Substitutions in a nanobody against a bacterial GIY-YIG domain

At the centre of this site is a tyrosine on a strand of the target, a broad aromatic face with a polar hydroxyl at its tip. Hydrophobic strand residues flank it, and a helix nearby supplies a glutamate. The target is a GIY-YIG domain-containing protein from Bacteria, possibly one domain of a longer chain. The binder is a nanobody, numbered sequentially along the chain shown. Nothing here was measured in a laboratory: the structures are computed, and each effect on binding is called from how a structure prediction model scores the interface.

Target sequence: MNYVYILKCVDGTLYTGWTNNLEKRLKAHSSGKGAKYTRCRLPVELVYYEVYEDKISAMKREYEIKKLKRNEKLELIKK

Starting nanobody sequence: EVQLVESGGGVVQPGGSLRLSCVASRIVNSFIILAWYRQTPGNQRDWLATIRIEGSTEYADSVKGRFTVSRDNAKNTVYLQMNSLRPEDTALYYCRDELLAYWGQGTLVTVSS

Predicted complex (target, then binder):
């Protein structure tokens, strides 16, 4: 399984990622072993995820979400 | 908005069975970690069971052997099968997405003669 997710950082910014193990990845982010962007913005909160069987579909969706403006990401989270 | 909807509650006699369902209202393909809880008036919500997307399960000691959690990925639905029901199982039953910390509104189960 492949996961696309959005974290809300302490400064209110949004981080988009993909992973094949969301639980492990969330622990890594929260412990300061995640991405450079999130390490300086702890704590982080999971606010959205999508599940894909196919890795390519998940990576394509991550790219699409990263291109969204902030208000578009917020609309996605609220849906 | 993301919402979880529980269903299948009702009134049953002691020793009876019910099957509860939990579905998500948004376009999420599957639950990653879903748990069942229950609450009686004046008390905190008690954890009952957890099911993960890969199919592994955990149960509270109070319900082991009587309750079974399962999933139907085609329907994006998680079930709680409750057998050998007792009056003390009377409660409001909730499902929760354990990663997003989202709760459903609950479904009432009453076990009485």
């Amino acid at each position: 399984m492949n996961y696309v997710y959005i974290l809300k950082c302490v400064d209110g910014t949004l981080y988009t990622g993909w992973t094949n193990n969301l639980e492990k990845r969330l622990k890594a982010h929260s412990s300061g072993k995640g991405a450079k962007y999130t390490r300086c913005r702890l704590p982080v909160e999971l606010v959205y995820y999508e599940v894909y069987e196919d890795k390519i579909s998940a990576m394509k969706r991550e790219y699409e979400i990263k291109k969204l403006k902030r208000n578009e990401k917020l609309e996605l989270i609220k849906k | 908005e993301v919402q979880l909807v529980e269903s299948g509650g009702g009134v049953v006699q002691p020793g009876g069975s019910l099957r509860l369902s939990c579905v998500a209202s948004r376009i999420v393909n599957s639950f990653i970690i879903l748990a069942w809880y229950r609450q009686t008036p004046g008390n905190q919500r008690d954890w009952l069971a957890t099911i993960r997307i890969e199919g592994s399960t955990e149960y509270a000691d109070s319900v082991k052997g009587r309750f079974t959690v399962s999933r139907d990925n085609a329907k994006n639905t998680v079930y709680l099968q409750m057998n050998s029901l007792r009056p003390e199982d009377t409660a409001l039953y909730y499902c929760r997405d354990e990663l997003l910390a989202y709760w459903g509104q609950g479904t009432l189960v009453t076990v009485s003669s």

The tyrosine is Y49 and the glutamate is E23. In the starting model, binder D97 hydrogen-bonds to Y49 and packs against it, while binder R52 forms a salt bridge with E23. Binder I32 sits among target Y3, L22, Y49 and V51, and binder L100 covers L46 to Y49. Binder I33 lies against E23, I53 against M1, L99 against L22, and R26 against Y48 and K79. Binder E1 adds a backbone hydrogen bond to K78. This nanobody is the first parent.

Design 1. The substitutions are F31R in CDR1 and D97F in CDR3. F31 makes only slight contact with target Y49, whereas D97 both hydrogen-bonds to it and packs on it. Predicted affinity decreases sharply, and the parent stays. The model no longer settles on a binding pose, so no new contacts can be read. Phenylalanine cannot replace the charge or hydrogen bond of D97, a likely part of the loss.

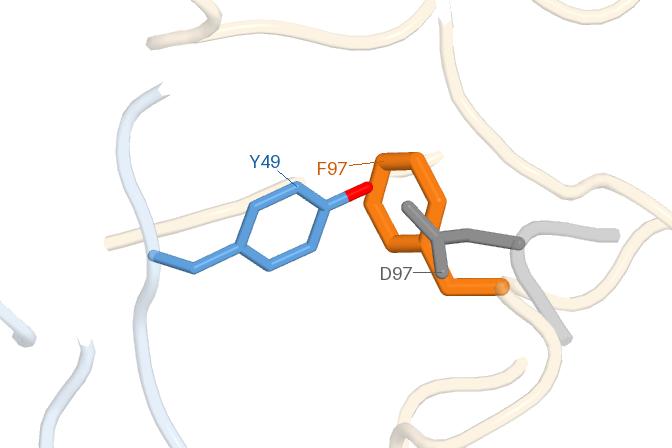
Close-up of D97F with target Y49; the old side chain is gray, the new one orange and the target blue. In every panel, a dashed line is a polar contact in that particular model; a bond that most other predictions lack is treated as absent in the text.

Design 2. I32L in CDR1 is paired with L99I in CDR3. I32 packs on target Y3, L22, Y49 and V51, and L99 on L22. The pair is predicted to bind far worse, so the parent is kept. No reliable pose remains. Both substitutions exchange leucine and isoleucine, which differ in shape rather than polarity, so a shape mismatch is possible; which one matters is unresolved.

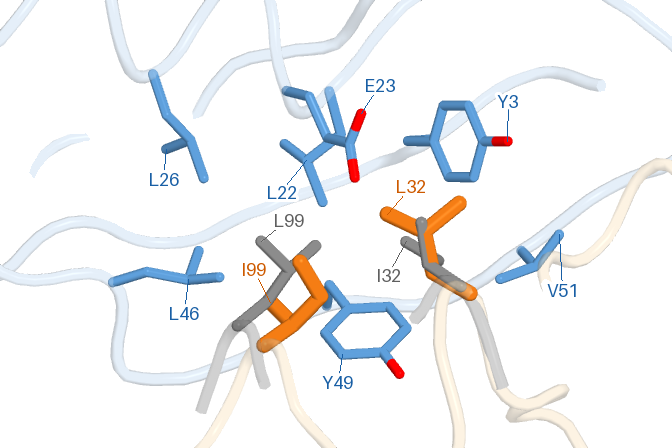
Close-up of I32L and L99I, with target residues Y3, L22, E23, L26, L46, Y49 and V51.

Design 3. Here N29S in CDR1 joins L100K in CDR3. N29 has no steady partner on the target, while L100 covers L46, V47, Y48 and Y49. A large drop in predicted affinity follows, and the parent is unchanged. The pose is lost. Lysine would bring a charge to a largely hydrophobic patch, which probably contributes.

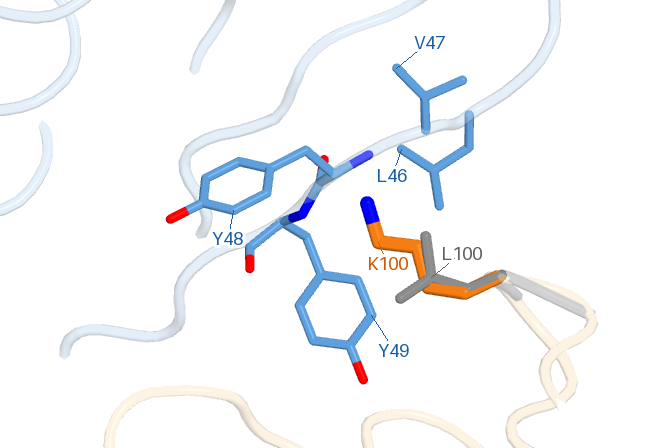
Close-up of L100K, laid onto the earlier design's pose, with target L46, V47, Y48 and Y49.

Design 4. R52N in CDR2 and D97P in CDR3 alter both polar anchors at once. R52 holds the salt bridge to target E23, and D97 the hydrogen bond to Y49. Binding is predicted to be much worse; the parent remains. The model offers no dependable pose. Asparagine has no positive charge for E23 and proline has no polar side chain for Y49, so either loss could be responsible.

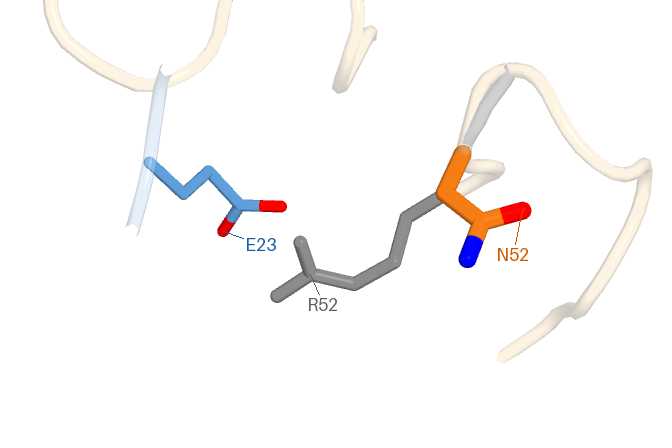
Close-up of R52N, laid onto the earlier design's pose, with target E23.

Design 5. N29Y is combined with L99M. N29 still lacks a steady target contact, and L99 packs on L22. Predicted affinity is essentially unchanged, and the parent is retained. Y29 now packs on Y49, and M99 reaches L22, E23, L46 and Y49. The backbone of I32 also hydrogen-bonds to Y49, and I53 meets V51. Why these added contacts bring no predicted gain is not evident from the model.

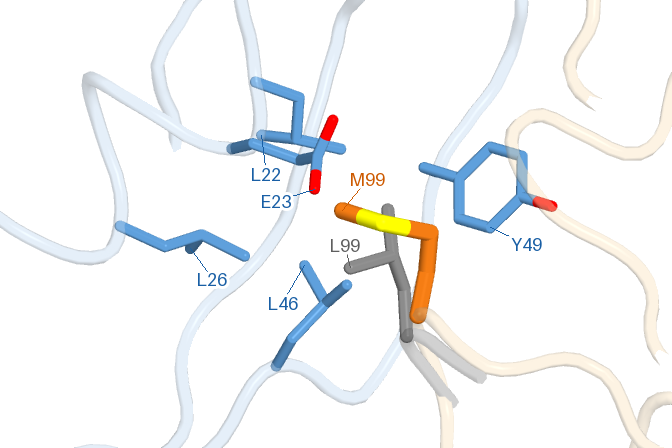
Close-up of L99M with target L22, E23, L26, L46 and Y49.

Design 6. The substitutions I32V and L100A both shorten hydrophobic side chains. I32 packs on target Y3, L22, Y49 and V51; L100 lies along L46 to Y49. Predicted affinity falls steeply, leaving the parent in place. No trustworthy pose survives. The smaller side chains probably fill less of the hydrophobic surface, though the two effects cannot be separated.

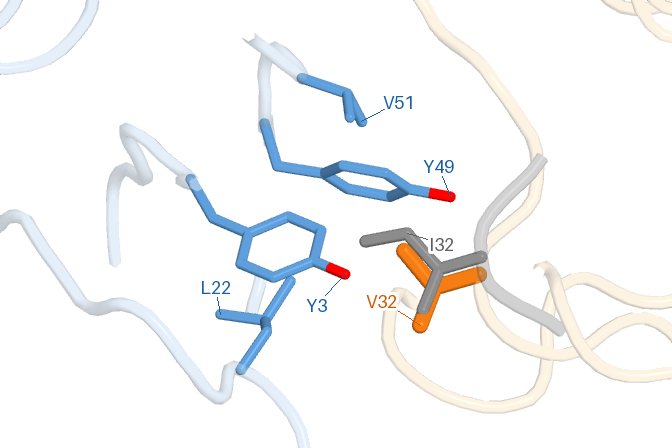
Close-up of I32V with target Y3, L22, Y49 and V51.

Design 7. L99M returns, now with N29G. In the parent, L99 packs on target L22 and N29 has no steady contact. This pair is predicted to bind better and becomes the new parent. M99 again spans L22, E23, L46 and Y49, while G29 only grazes V51. Backbone hydrogen bonds link V28 to V51 and I32 to Y49. Since design 5 differs only at position 29, glycine is favored there over tyrosine when M99 is present, perhaps because it is less bulky.

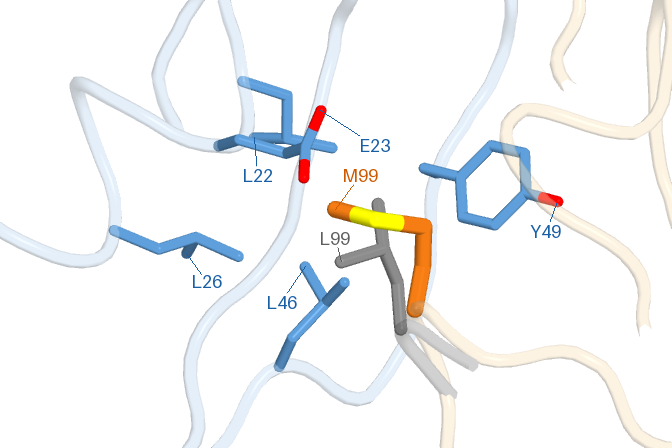
Close-up of L99M with target L22, E23, L26, L46 and Y49.

Design 8. R52V and D97G are introduced into the new parent. R52 forms the salt bridge with target E23, and D97 hydrogen-bonds to and packs on Y49. The result is a large predicted loss, and the parent is not replaced. The binding pose becomes unreliable. Neither valine nor glycine carries a charged side chain, so both polar interactions would be lost.

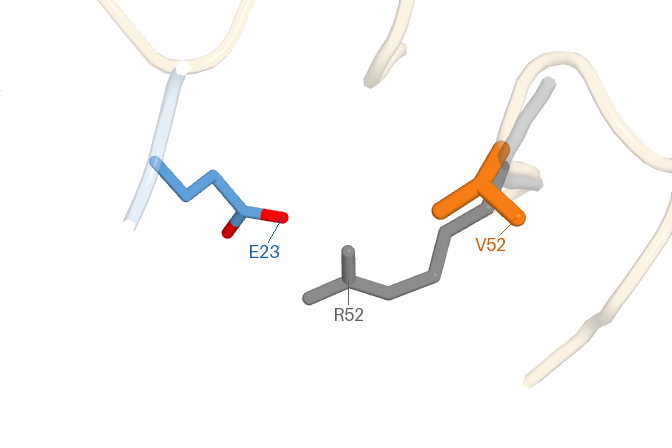
Close-up of R52V, laid onto the earlier design's pose, with target E23.

Design 9. S30G in CDR1 accompanies A101R in CDR3. S30 lightly touches target Y49 and V51; A101 has no steady contact. Predicted affinity increases, and the design becomes the parent. G30 keeps the same light touches, and R101 still finds no steady partner. The contacts therefore do not explain the gain, nor show which substitution brings it.

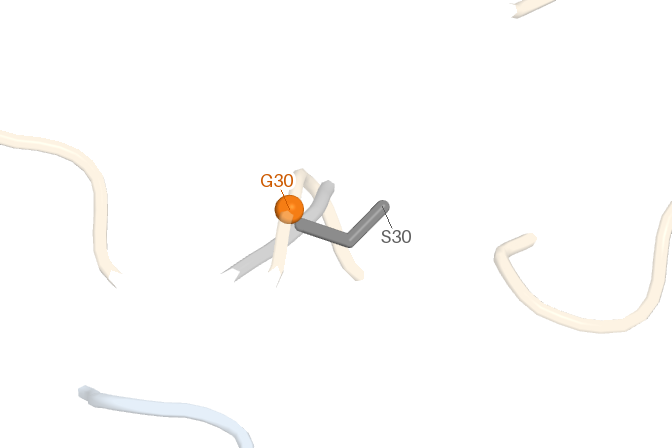
Close-up of S30G; no target residue is close enough to be drawn.

Design 10. G29N restores the original residue at position 29, alongside I53L in CDR2. G29 only brushes target V51, on which I53 packs. The design is predicted to bind worse, so the parent holds. N29 hydrogen-bonds through its side chain to the backbone of V51 and packs there, while L53 shifts to M1 and Y3. These contacts look favorable on paper and do not account for the loss.

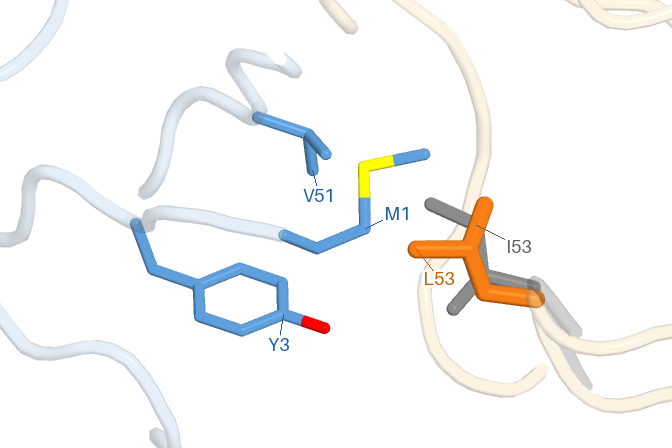
Close-up of I53L with target M1, Y3 and V51.

Design 11. I33L and R52Y both act near target E23: I33 packs on it and R52 forms its salt bridge. Predicted affinity decreases greatly, and the parent carries on. L33 keeps only a marginal contact, Y52 has no steady one, and I32 loses its packing on L22. Tyrosine has no positive charge to pair with E23, a plausible contributor.

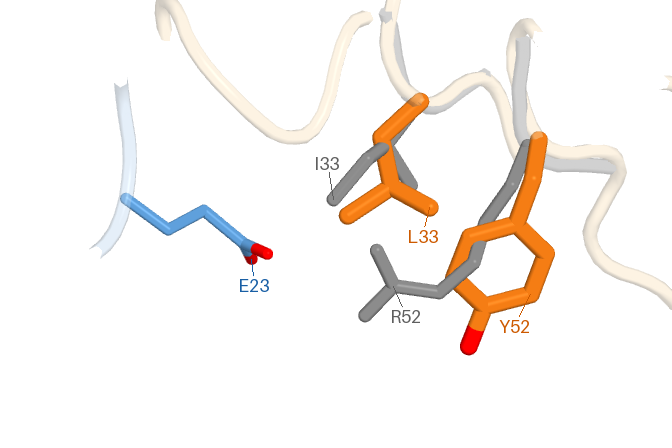
Close-up of I33L and R52Y with target E23.

Design 12. R26D and F31K both fall in CDR1. In this parent the R26 side chain hydrogen-bonds to the backbone of target L76, I77 and K79 and packs on K79; F31 lightly touches Y49. The pair is predicted to bind far worse, and the parent is kept. No firm pose remains. Aspartate is shorter than arginine and opposite in charge, so it probably cannot keep these contacts, but F31K may also contribute.

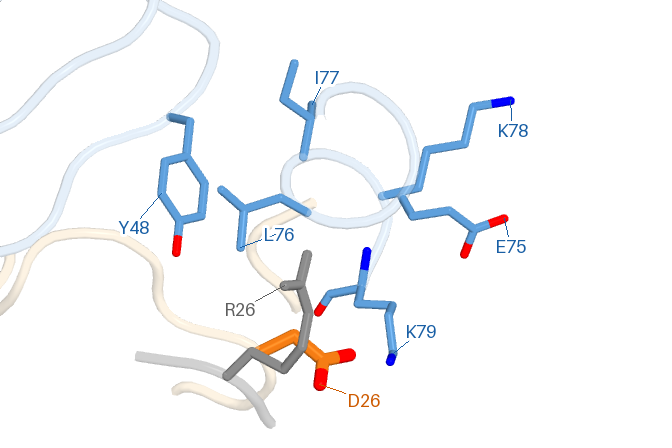
Close-up of R26D, laid onto the earlier design's pose, with target Y48, E75, L76, I77, K78 and K79.

Design 13. D97N and Y102F are conservative in size. D97 hydrogen-bonds to and packs on target Y49, and Y102 lightly touches V47. Even so, predicted affinity drops by a large margin, and the parent stands. N97 keeps the hydrogen bond but not the packing, and F102 loses its slight contact. Asparagine is neutral, which suggests that the negative charge at position 97 matters beyond the hydrogen bond.

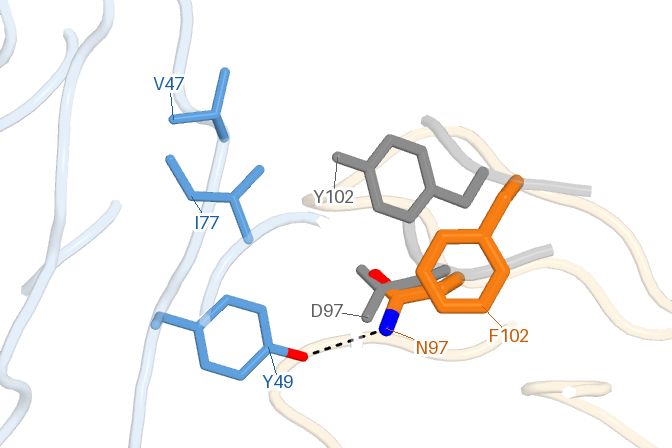
Close-up of D97N and Y102F with target V47, Y49 and I77.

Design 14. V28R in CDR1 is tested with R52K in CDR2. V28 packs on target E50 and Y52 and shares a backbone hydrogen bond with V51; R52 holds the salt bridge to E23. Binding is predicted to be worse, and the parent does not change. R28 keeps all of V28's contacts, but K52 barely reaches E23, and I32 no longer packs on V51. Lysine has the right charge, so the weakened pairing with E23 is the likelier cause.

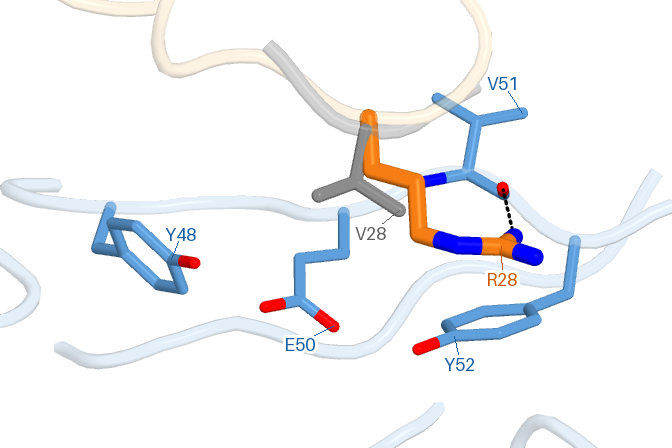
Close-up of V28R with target Y48, E50, V51 and Y52.

Design 15. I27V in CDR1 comes with D97E in CDR3. I27 only skims target Y49, while D97 hydrogen-bonds to and packs on it. This design is predicted to bind better and becomes the parent. E97 preserves both interactions, V27 has no steady contact, E1 gains a backbone hydrogen bond with K79, and I32 gives up V51. Glutamate retains the negative charge, which fits the preserved interaction with Y49, but the source of the gain is unclear.

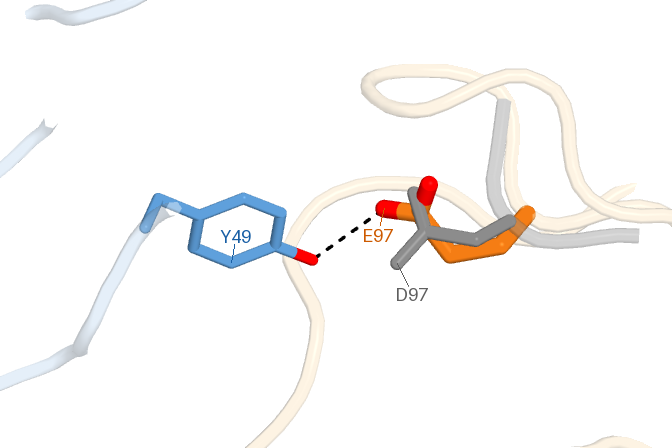
Close-up of D97E with target Y49.

Design 16. E97D reverses the last CDR3 change, and L100F is added. E97 hydrogen-bonds to and packs on target Y49; L100 covers L46 to Y49. A steep predicted loss results, and the parent remains. The pose can no longer be trusted. Because aspartate served in earlier parents, the bulkier phenylalanine is the stronger suspect, though the pair was not separated.

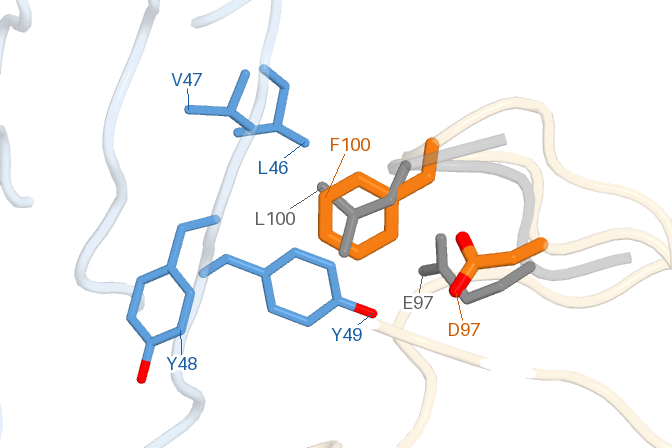
Close-up of L100F and E97D with target L46, V47, Y48 and Y49.

Design 17. G29L and G30S replace two neighboring glycines in CDR1. G29 only grazes target V51, and G30 lightly touches Y49 and V51. Predicted affinity declines severely, so the parent is retained. No stable pose is found. Serine was present at position 30 in earlier parents, which points toward the bulk of leucine at 29, without proving it.

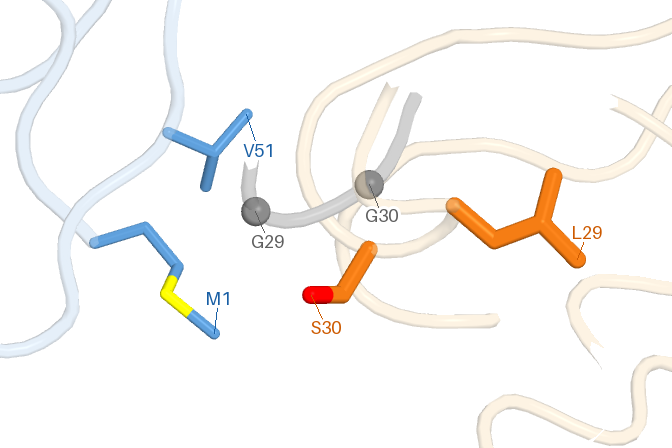
Close-up of G30S and G29L, laid onto the earlier design's pose, with target M1 and V51.

Design 18. I32F and I33F put two aromatic rings into CDR1. I32 packs on target Y3, L22 and Y49 and hydrogen-bonds to Y49 through its backbone; I33 packs on E23. The design is predicted to bind much worse, and the parent is kept. F32 and F33 make only faint contacts. F31 instead packs on M1, V51 and E53, while R26 loses K79 and V28 loses its backbone bond to V51. The larger rings probably do not fit where the isoleucines sat.

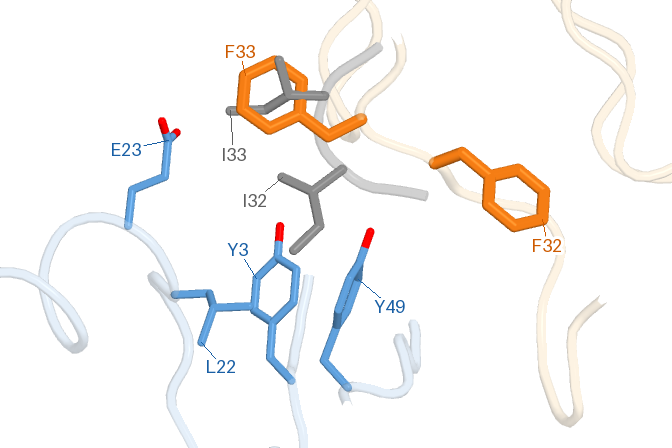
Close-up of I32F and I33F with target Y3, L22, E23 and Y49.

Design 19. G30L is paired with I33L. G30 lightly touches target Y49 and V51, and I33 packs on E23. Predicted affinity again decreases strongly, leaving the parent in force. L30 makes only light contacts with M1, Y49 and V51, and L33 barely meets E23. E1 loses its backbone bond to I77, and R26 its packing on K79. Added bulk at position 30 may disturb the loop, but I33L could share the blame.

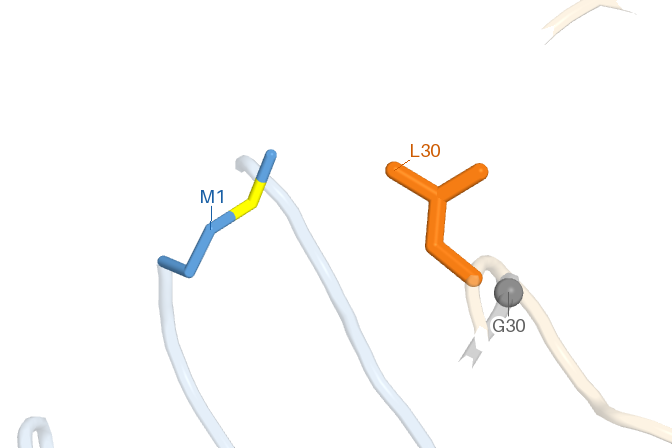
Close-up of G30L with target M1.

Design 15 is the overall best, and its predicted affinity is far above that of the starting nanobody. It carries I27V, N29G, S30G, D97E, L99M and A101R, and its modelled interface is confident.

Final nanobody sequence: EVQLVESGGGVVQPGGSLRLSCVASRVVGGFIILAWYRQTPGNQRDWLATIRIEGSTEYADSVKGRFTVSRDNAKNTVYLQMNSLRPEDTALYYCREEMLRYWGQGTLVTVSS

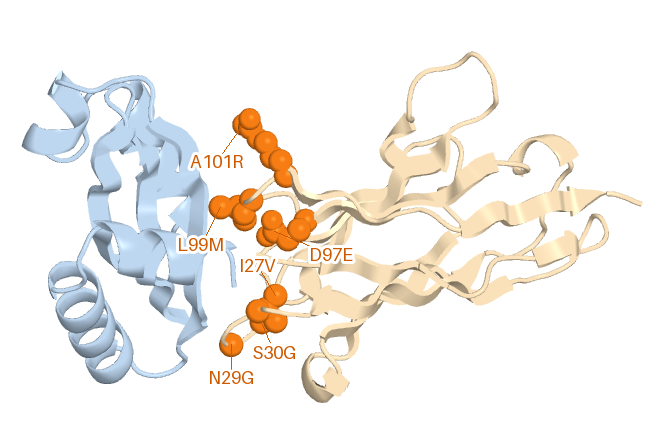
The whole final complex, target pale blue and binder pale orange, with side chains that differ from the start as orange spheres.

What this target wants from a binder

The predictions favor a hydrophobic core framed by two charged contacts. At binder position 97, facing target Y49, they favor a carboxylate: aspartate and glutamate both appear in parents, while phenylalanine, proline, glycine and asparagine all accompany large losses. Whether glutamate truly surpasses aspartate is unsettled, because each comparison included another substitution. At position 52, arginine suits target E23. Asparagine, valine, tyrosine and lysine all coincide with weaker predicted binding, so positive charge alone may not suffice.

Leucine is favored at position 100, against target L46 to Y49; lysine, alanine and phenylalanine all come with steep losses. Isoleucine is favored at 32 and 33, where every replacement tried accompanies a large drop. Position 99 accepts leucine or methionine, and methionine touches more of the target.

In CDR1, glycine at 29 is the best-supported choice, and glycine at 30 belongs to the best design; leucine at either is best avoided. R26, and the backbone bonds made by E1, V28 and I32, help to frame the site. Positive charge at 31 also looks risky. Most of these lessons rest on paired substitutions, so they are guides to what the model prefers, not proof of what each residue does.